Side-chain substitutions in a nanobody modelled against an anti-sigma factor antagonist

The target is an anti-sigma factor antagonist from a Bacillota bacterium: MEQQFKVLDDVLLVSLTGELDLHTSKPMKDSIDNYLKENPKIKNILMDLEYVDFIDSTGLVVIIGRYRAIQERGGKLIFVKASPRVKRLLEISGVERIASFVDSTNEALLKLGRDSSGR

The starting binder is a nanobody (VHH): QVQLVESGGGLVQTGGSLRLSCAASGRTSEIFMMGWFRQAPGKEREFVSSIIWYVGFTFYANSVKGRFTISRDNAKNTVYLQMNSLKAEDTAVYYCAAGEEGDSPFISPDHYDYWGQGTQVTVSS

This is the structural model for those sequences.
Amino acid sequence: MEQQFKVLDDVLLVSLTGELDLHTSKPMKDSIDNYLKENPKIKNILMDLEYVDFIDSTGLVVIIGRYRAIQERGGKLIFVKASPRVKRLLEISGVERIASFVDSTNEALLKLGRDSSGR
Amino acid sequence: QVQLVESGGGLVQTGGSLRLSCAASGRTSEIFMMGWFRQAPGKEREFVSSIIWYVGFTFYANSVKGRFTISRDNAKNTVYLQMNSLKAEDTAVYYCAAGEEGDSPFISPDHYDYWGQGTQVTVSS
Repeated sequence: MEQQFKVLDDVLLVSLTGELDLHTSKPMKDSIDNYLKENPKIKNILMDLEYVDFIDSTGLVVIIGRYRAIQERGGKLIFVKASPRVKRLLEISGVERIASFVDSTNEALLKLGRDSSGR
Repeated sequence: QVQLVESGGGLVQTGGSLRLSCAASGRTSEIFMMGWFRQAPGKEREFVSSIIWYVGFTFYANSVKGRFTISRDNAKNTVYLQMNSLKAEDTAVYYCAAGEEGDSPFISPDHYDYWGQGTQVTVSS
């Protein structure tokens, strides 16, 4: 599984390829936690799921745990480009109650900007 | 600190039901996940069921799926384990556990930071 991370202002962009399971979720968790520690201004996480084939229970727990971390900072979790299969998995798990789904990174960034508008 | 108090254990016949309760007190706002483990004599403590506090998502060991149901009452900071169709192999001390982090593996006792004293469940034929 391939994992890439990028910091854009107060957003951590997480790009994943392959399966998120016991073996791959721990490196993802450790990397996200380190970025959050080193960058106190990060409030939001965007997870690009375009090339994610599967998420198991271990991966789900790690994702929800990272939501708690950014919630404490007042931020949001957004999934980008989830396939219909992965999106259904996340929806059945109840994750839509704590995260949003969008079709592109640009949509995600606009959604975060609009959250601060006061409208 | 979080304190956990189990109740509801006892003696029951095979095929019967019991409902375990675990009340959490103290710094309960830091709880991410609560769950149940069990330990039979001479065996290691094994995962039974857990629930993610924020979203109510549940997990079960294969040996209890379809027979046990975990649920929560956030207003009372309490989780329940409804145990139906009990079998002799369900006999164990049942422990409530609470964890502060969304880490894997969540089925390991090492993932959980707080533990209750345990309640005995005995299933007789």

Residues are numbered sequentially along each chain, without an antibody numbering scheme. All structures and binding outcomes here are computed rather than measured.

The site is largely helical. In the starting model, binder Phe32 and Met33 in CDR1, Ile52, Val55, Phe57 and Phe59 in CDR2, and Phe106 in CDR3 cover a mostly nonpolar patch around target Leu60, Val61, Ile64 and Ile98. Beside it, target Lys29, Arg66 and Arg68 offer salt bridges and hydrogen bonds. Each trial modifies the best design so far, called the reference, and is compared with it.

Trial 1. Binding is examined for Gly56 to Pro in CDR2 with Gly102 to Asp and Ser104 to Ile in CDR3, and the prediction is a large gain. Gly102 offered a backbone hydrogen bond to target Arg66; Asp102 forms salt bridges with both Arg66 and Lys29. Ile104 packs against target Leu22, Ser25, Lys26, Thr58 and Val62, a surface that serine mostly grazed. Pro56 only brushes target Arg97, although neighbouring Phe57 makes wider contact. Complementary charge and added nonpolar burial plausibly both contribute, and all three substitutions enter the reference.

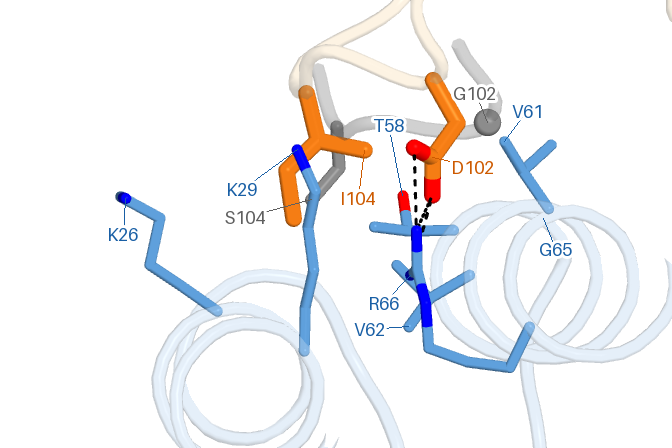
Ser104 to Ile and Gly102 to Asp near target Lys26, Lys29, Val62 and Arg66, with old side chains gray, new ones orange and target residues blue. The close-ups each come from a single predicted structure, whose polar contacts are dashed; the description keeps to bonds found in a majority of the models.

Trial 2. Predicted affinity after Glu30 to Ser in CDR1 and Phe57 to Leu stands below that of the reference. Ser30 loses the backbone hydrogen bond to target Arg68. Leu57 retains target Leu60 and Ser93 but gives up Ile64, Gly94, Val95 and Ile98, which the larger ring reached. Either loss could matter, and the reference stays.

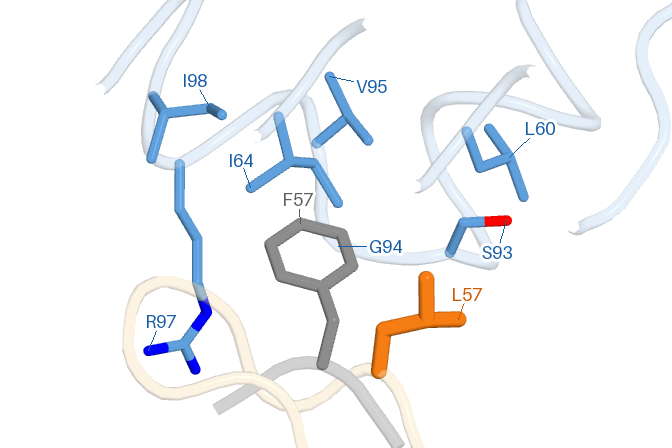
Phe57 to Leu beside target Leu60, Ile64, Ser93 and Ile98.

Trial 3. With Phe32 to Ser and Asp102 to Leu, the reference is expected to remain much the better binder. The variant has no reliable modelled placement, so only the former contacts can guide interpretation. Serine is probably too small to replace a ring lying across target Val61, Ile64, Gly65 and Arg68, while leucine cannot form the salt bridges of Asp102.

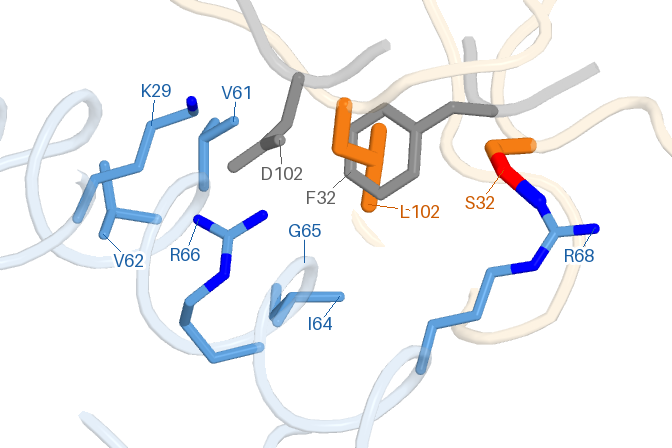
Asp102 to Leu and Phe32 to Ser near target Lys29, Val61, Arg66 and Arg68.

Trial 4. In the variant with Phe57 to Tyr, Asp102 to Met and Ile104 to Arg, predicted binding is greatly diminished. No dependable complex emerges. Removing an acid and adding arginine near target Lys26 and Lys29 may create repulsion, and the tyrosine hydroxyl may fit poorly into the largely nonpolar surroundings of Phe57.

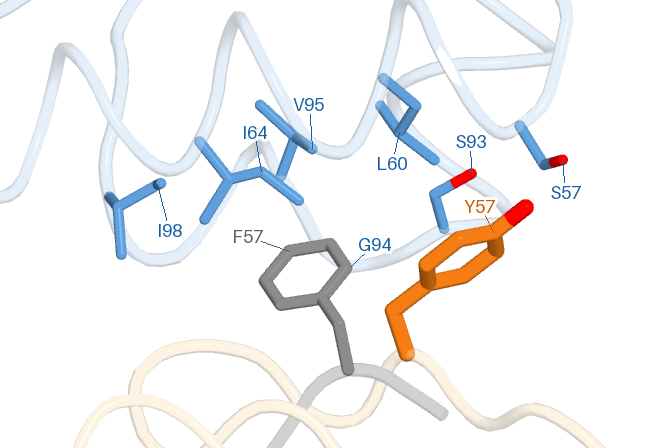
Phe57 to Tyr among target Leu60, Ile64, Val95 and Ile98.

Trial 5. For Phe32 to Gln with Phe106 to Tyr, the computed affinity shows a steep decline. The binding geometry is uncertain. Both original rings rest on target Val61, and both replacements bring polar groups, which would be costly to bury there without hydrogen-bond partners.

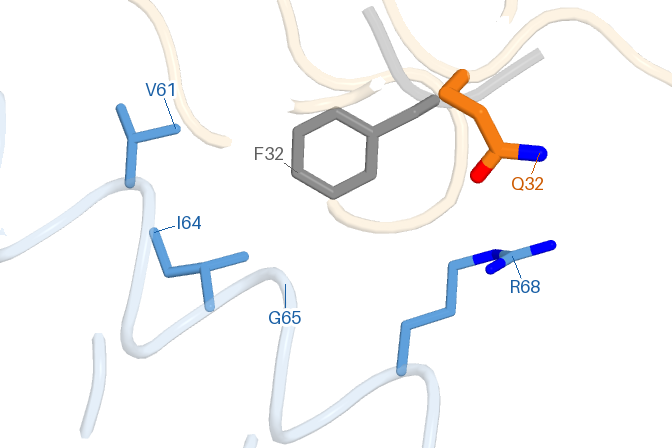
Phe32 to Gln beside target Val61, Ile64, Gly65 and Arg68.

Trial 6. According to the prediction, Tyr54 to Lys, Phe59 to His, Pro105 to Thr and Phe106 to Leu make the binder far worse at holding the target. The model does not settle on an interface. Lysine would bring positive charge to where Tyr54 rested on target Tyr67 and Arg68. The other changes disturb the phenylalanines covering target Ser57 and Val61 and the proline against Leu22, leaving several possible causes.

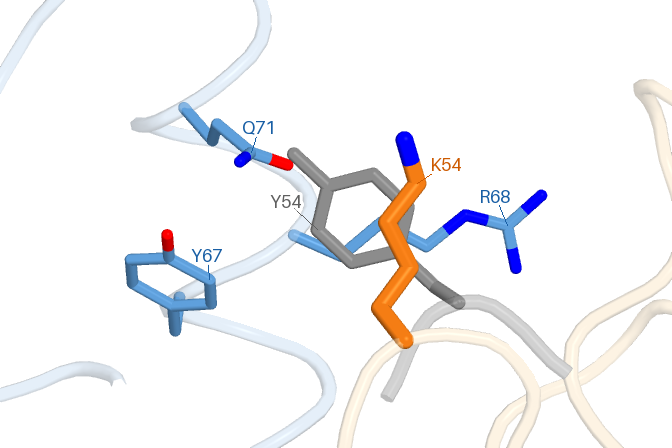
Tyr54 to Lys near target Tyr67, Arg68 and Gln71.

Trial 7. Tyr54 to Asn, Phe59 to Thr and Pro105 to Met are examined together, and the predicted result is a large loss. Again the binder cannot be placed with confidence. Smaller polar residues at 54 and 59 would offer less packing surface, and replacing proline may loosen CDR3. The reference is still that of trial 1.

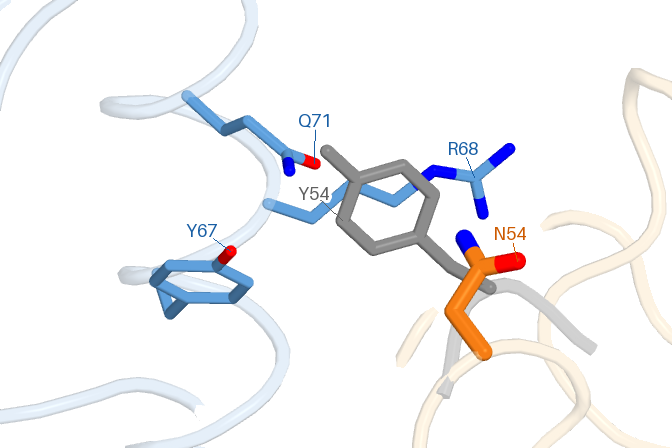
Tyr54 to Asn beside target Tyr67, Arg68 and Gln71.

Trial 8. Modelled affinity after Phe57 to His and Asp103 to Trp falls below that of the reference. His57 touches only target Leu60 and Ser93. Trp103 exchanges a salt bridge with target Lys29 for packing along Lys26 and Lys29, while binder Met33 and Phe59 lose contact with target Val61. The added bulk seems not to compensate for reduced coverage of the nonpolar patch.

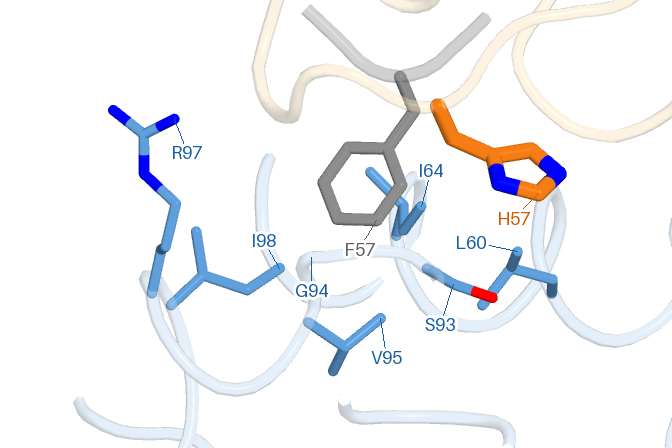
Phe57 to His among target Leu60, Ile64, Ser93 and Val95.

Trial 9. With Tyr54 to Ile and Phe57 to Leu, the reference is expected to be outperformed. Ile54 keeps the contacts with target Tyr67 and Arg68 and adds Ile64, which Leu57 relinquishes as it again narrows to Leu60 and Ser93. Binder Glu101 gains a salt bridge with target Arg68. Since Leu57 accompanied a loss in trial 2, Ile54 is the likelier source of the gain, though it is not tested alone. Both are carried forward.

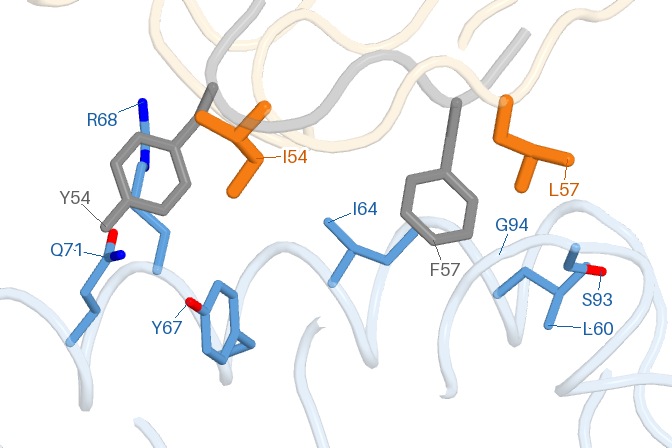
Phe57 to Leu and Tyr54 to Ile near target Leu60, Ile64, Tyr67 and Arg68.

Trial 10. In the variant with Phe106 to Met and Asp110 to Gly, modelled binding is sharply diminished. Met106 keeps target Val61 but loses Ser57, and binder Glu101 and Asp102 lose polar links to target Arg68 and Lys29, respectively. A flexible chain may be a poor stand-in for the ring. Position 110 makes no steady contact in either form, but glycine there could alter the shape of CDR3.

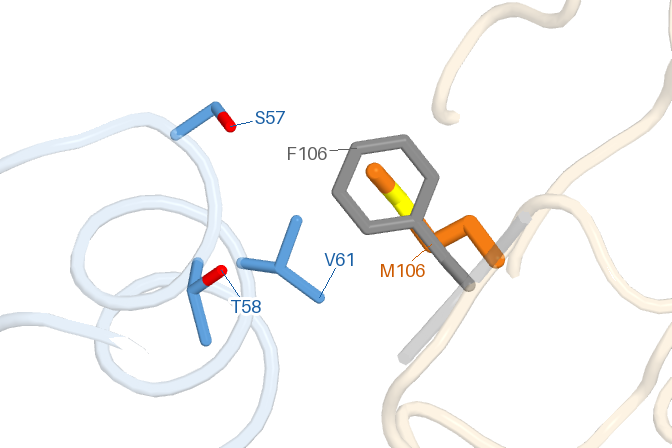
Phe106 to Met beside target Ser57, Thr58 and Val61.

Trial 11. For Glu30 to Ser, Ile52 to Asn, Glu100 to Leu and Asp103 to Ser, the computed affinity shows an improvement. Ser30 now forms a backbone hydrogen bond to target Arg68, unlike in trial 2, and Leu100 preserves another, which needs no acidic side chain. Asn52 keeps target Ile64 but loses Val61, and Ser103 surrenders the salt bridge to Lys29. These contacts do not readily explain the gain. All four substitutions join the reference.

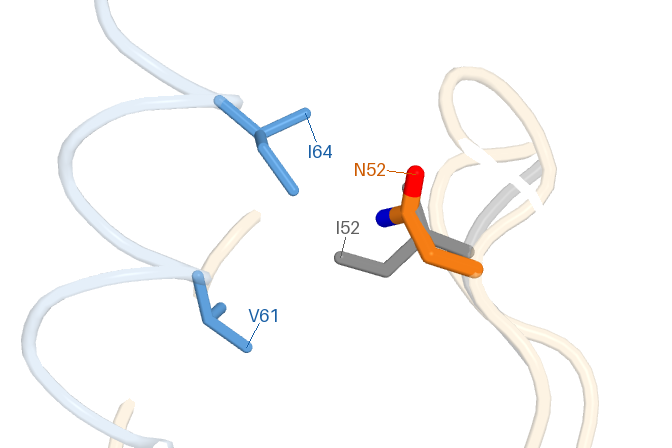
Ile52 to Asn next to target Val61 and Ile64.

Trial 12. According to the prediction, Val55 to Gly and Phe59 to Ile leave the binder much less able to hold the target. Glycine has no side chain to fill the place of Val55 against target Ile64, Gly94 and Ile98, and Ile59 retains target Ser57 but loses Val61. Binder Pro56 and Leu57 pick up contacts nearby, apparently too little to replace the lost packing.

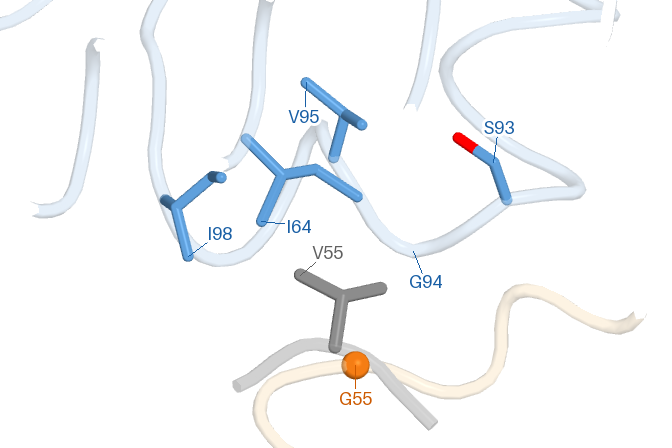
Val55 to Gly near target Ile64, Gly94, Val95 and Ile98.

Trial 13. Binding is examined for Leu57 to Val with Gly99 to Ala, and the prediction is a gain. Val57 keeps target Leu60 and exchanges Ser93 for the target's Ser57 and Val61. Binder Val55 now reaches target Val95, and both Phe59 and Phe106 meet target Thr58, although a few CDR3 contacts lapse. The shorter side chain may let CDR2 settle closer, while Ala99, without steady target contact, could act through loop shape. Both are adopted.

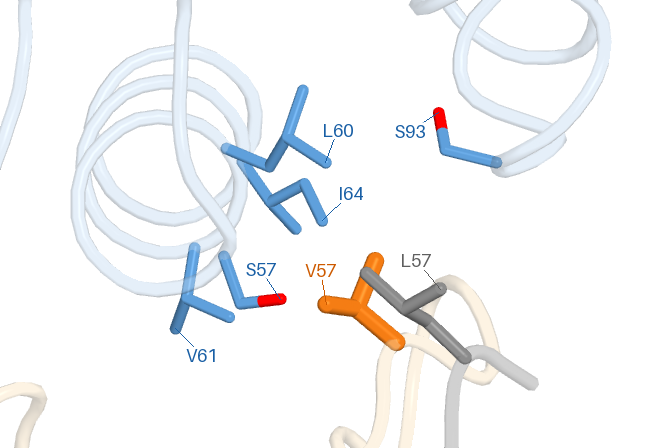
Leu57 to Val beside target Ser57, Leu60 and Val61.

Trial 14. Predicted affinity after Val57 to Leu, Leu100 to Glu and Ile104 to Thr stands far below that of the reference. Leu57 touches only target Leu60, and the contacts its neighbours gained in trial 13 disappear. Thr104 meets target Thr58 but lets go of Ser25, Lys26, Lys29 and Val62. Glu100 keeps the backbone bond to target Arg68, so suspicion falls on the packing at 57 and 104.

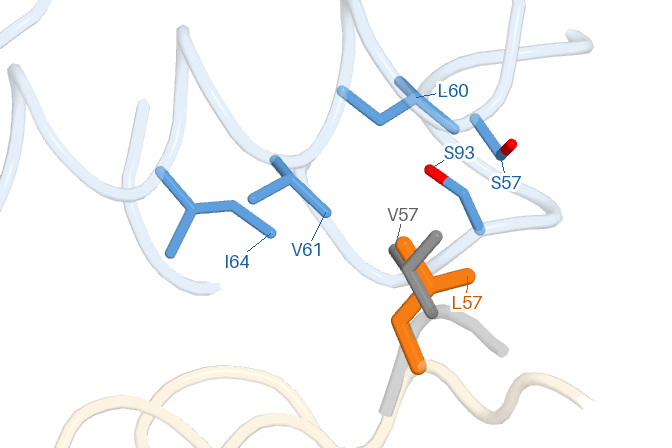
Val57 to Leu beside target Ser57, Leu60, Val61 and Ser93.

Trial 15. With Ile54 to Leu and Ile104 to Thr, the reference is expected to remain by far the stronger binder. Leu54 meets the same target residues as isoleucine, namely Ile64, Tyr67 and Arg68, whereas Thr104 only skims Val62. The smaller, more polar threonine is therefore the more evident cause, though a subtler misfit at 54 is possible.

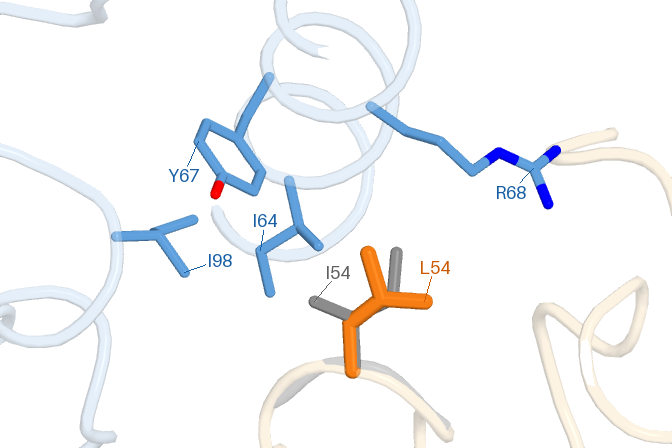
Ile54 to Leu near target Ile64, Tyr67 and Arg68.

Trial 16. In the variant with Ile54 to Met and Val55 to Tyr, predicted binding is greatly diminished. Met54 makes no lasting contact with the target, and Tyr55 keeps target Ile64 and Ile98 but loses Gly94 and Val95. Both side chains are longer than those they replace yet reach fewer residues, suggesting that compact shape matters here.

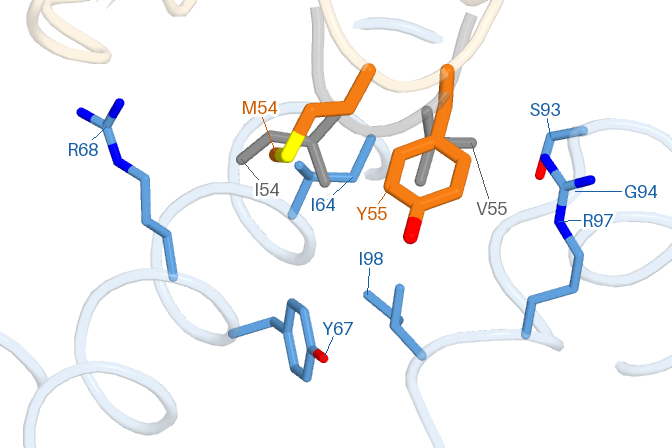
Val55 to Tyr and Ile54 to Met near target Ile64, Tyr67, Gly94 and Ile98.

Trial 17. For Val57 to Leu with Ile104 to Thr, the computed affinity shows a large decline. Leu57 returns to target Leu60 and Ser93, and Thr104 again rests only on target Thr58. This repeats trial 14 with Leu100 retained, so glutamate at 100 is not needed for a large loss. The shares of the remaining two substitutions stay unresolved.

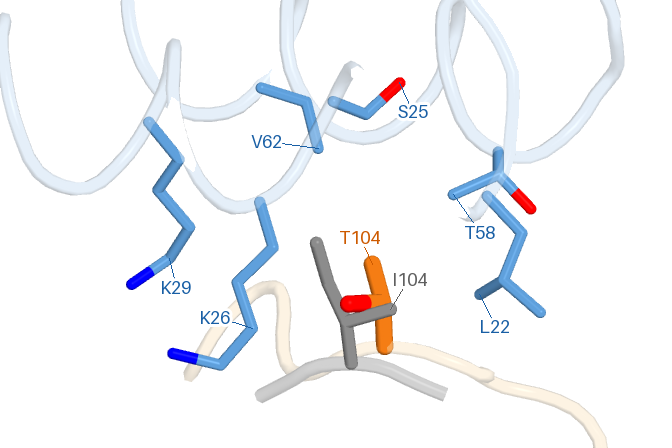
Ile104 to Thr among target Ser25, Lys26, Lys29, Thr58 and Val62.

Trial 18. According to the prediction, Ile54 to Tyr, Val57 to Leu and Phe106 to His make the binder far worse at holding the target. Tyr54 hydrogen-bonds to target Arg68 but leaves Ile64 and Tyr67. Leu57 gives up the target's Ser57 and Val61, and His106 loses Thr58. Binder Asp102 regains a salt bridge to target Lys29, yet the added polar contacts appear not to offset the poorer packing.

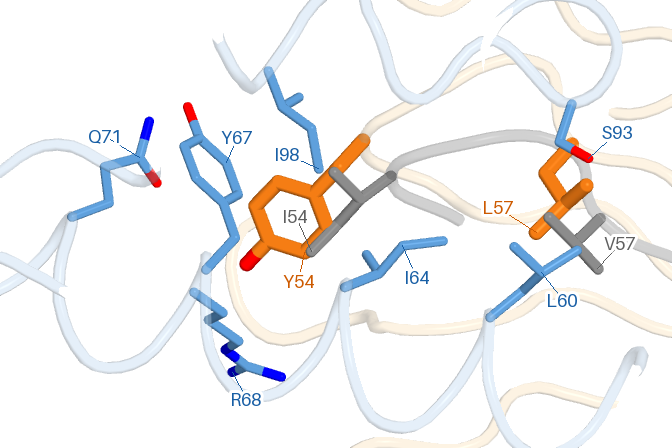
Val57 to Leu and Ile54 to Tyr near target Leu60, Ile64, Tyr67 and Arg68.

The best design overall is that of trial 13, which also carries the substitutions of trials 1, 9 and 11. Its interface is modelled with confidence, and it is predicted to bind far better than the starting nanobody.

Its sequence is: QVQLVESGGGLVQTGGSLRLSCAASGRTSSIFMMGWFRQAPGKEREFVSSINWIVPVTFYANSVKGRFTISRDNAKNTVYLQMNSLKAEDTAVYYCAAALEDSIPFISPDHYDYWGQGTQVTVSS

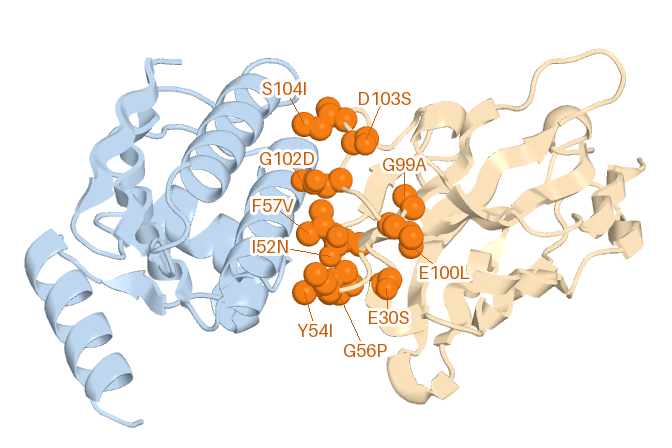
The final complex, with the target pale blue, the binder pale orange and side chains that differ from the start as orange spheres.

Because every trial combines substitutions, the preferences of single positions remain inferences. The predictions favor close nonpolar coverage of the target surface around Val61 and Ile64. This comes from phenylalanines at binder positions 32, 59 and 106, and from compact, β-branched residues in CDR2: Ile54 against target Ile64, Tyr67 and Arg68, Val55 against Gly94, Val95 and Ile98, and Val57 against Leu60 and Val61. In CDR3 they favor Ile104 packed between target Val62 and the stretch from Ser25 to Lys29, and an acid at 102 facing target Lys29 and Arg66. Target Arg68 is held by the backbone at binder positions 30 and 100, where acidic side chains appear dispensable, as does the acid at 103.

The predictions argue against replacing the three phenylalanines with smaller or more polar residues, placing glycine or tyrosine at 55, and restoring leucine at 57 in the final design. They also disfavor threonine at 104, loss of the acid at 102, and positive charge beside the target's lysines and arginines.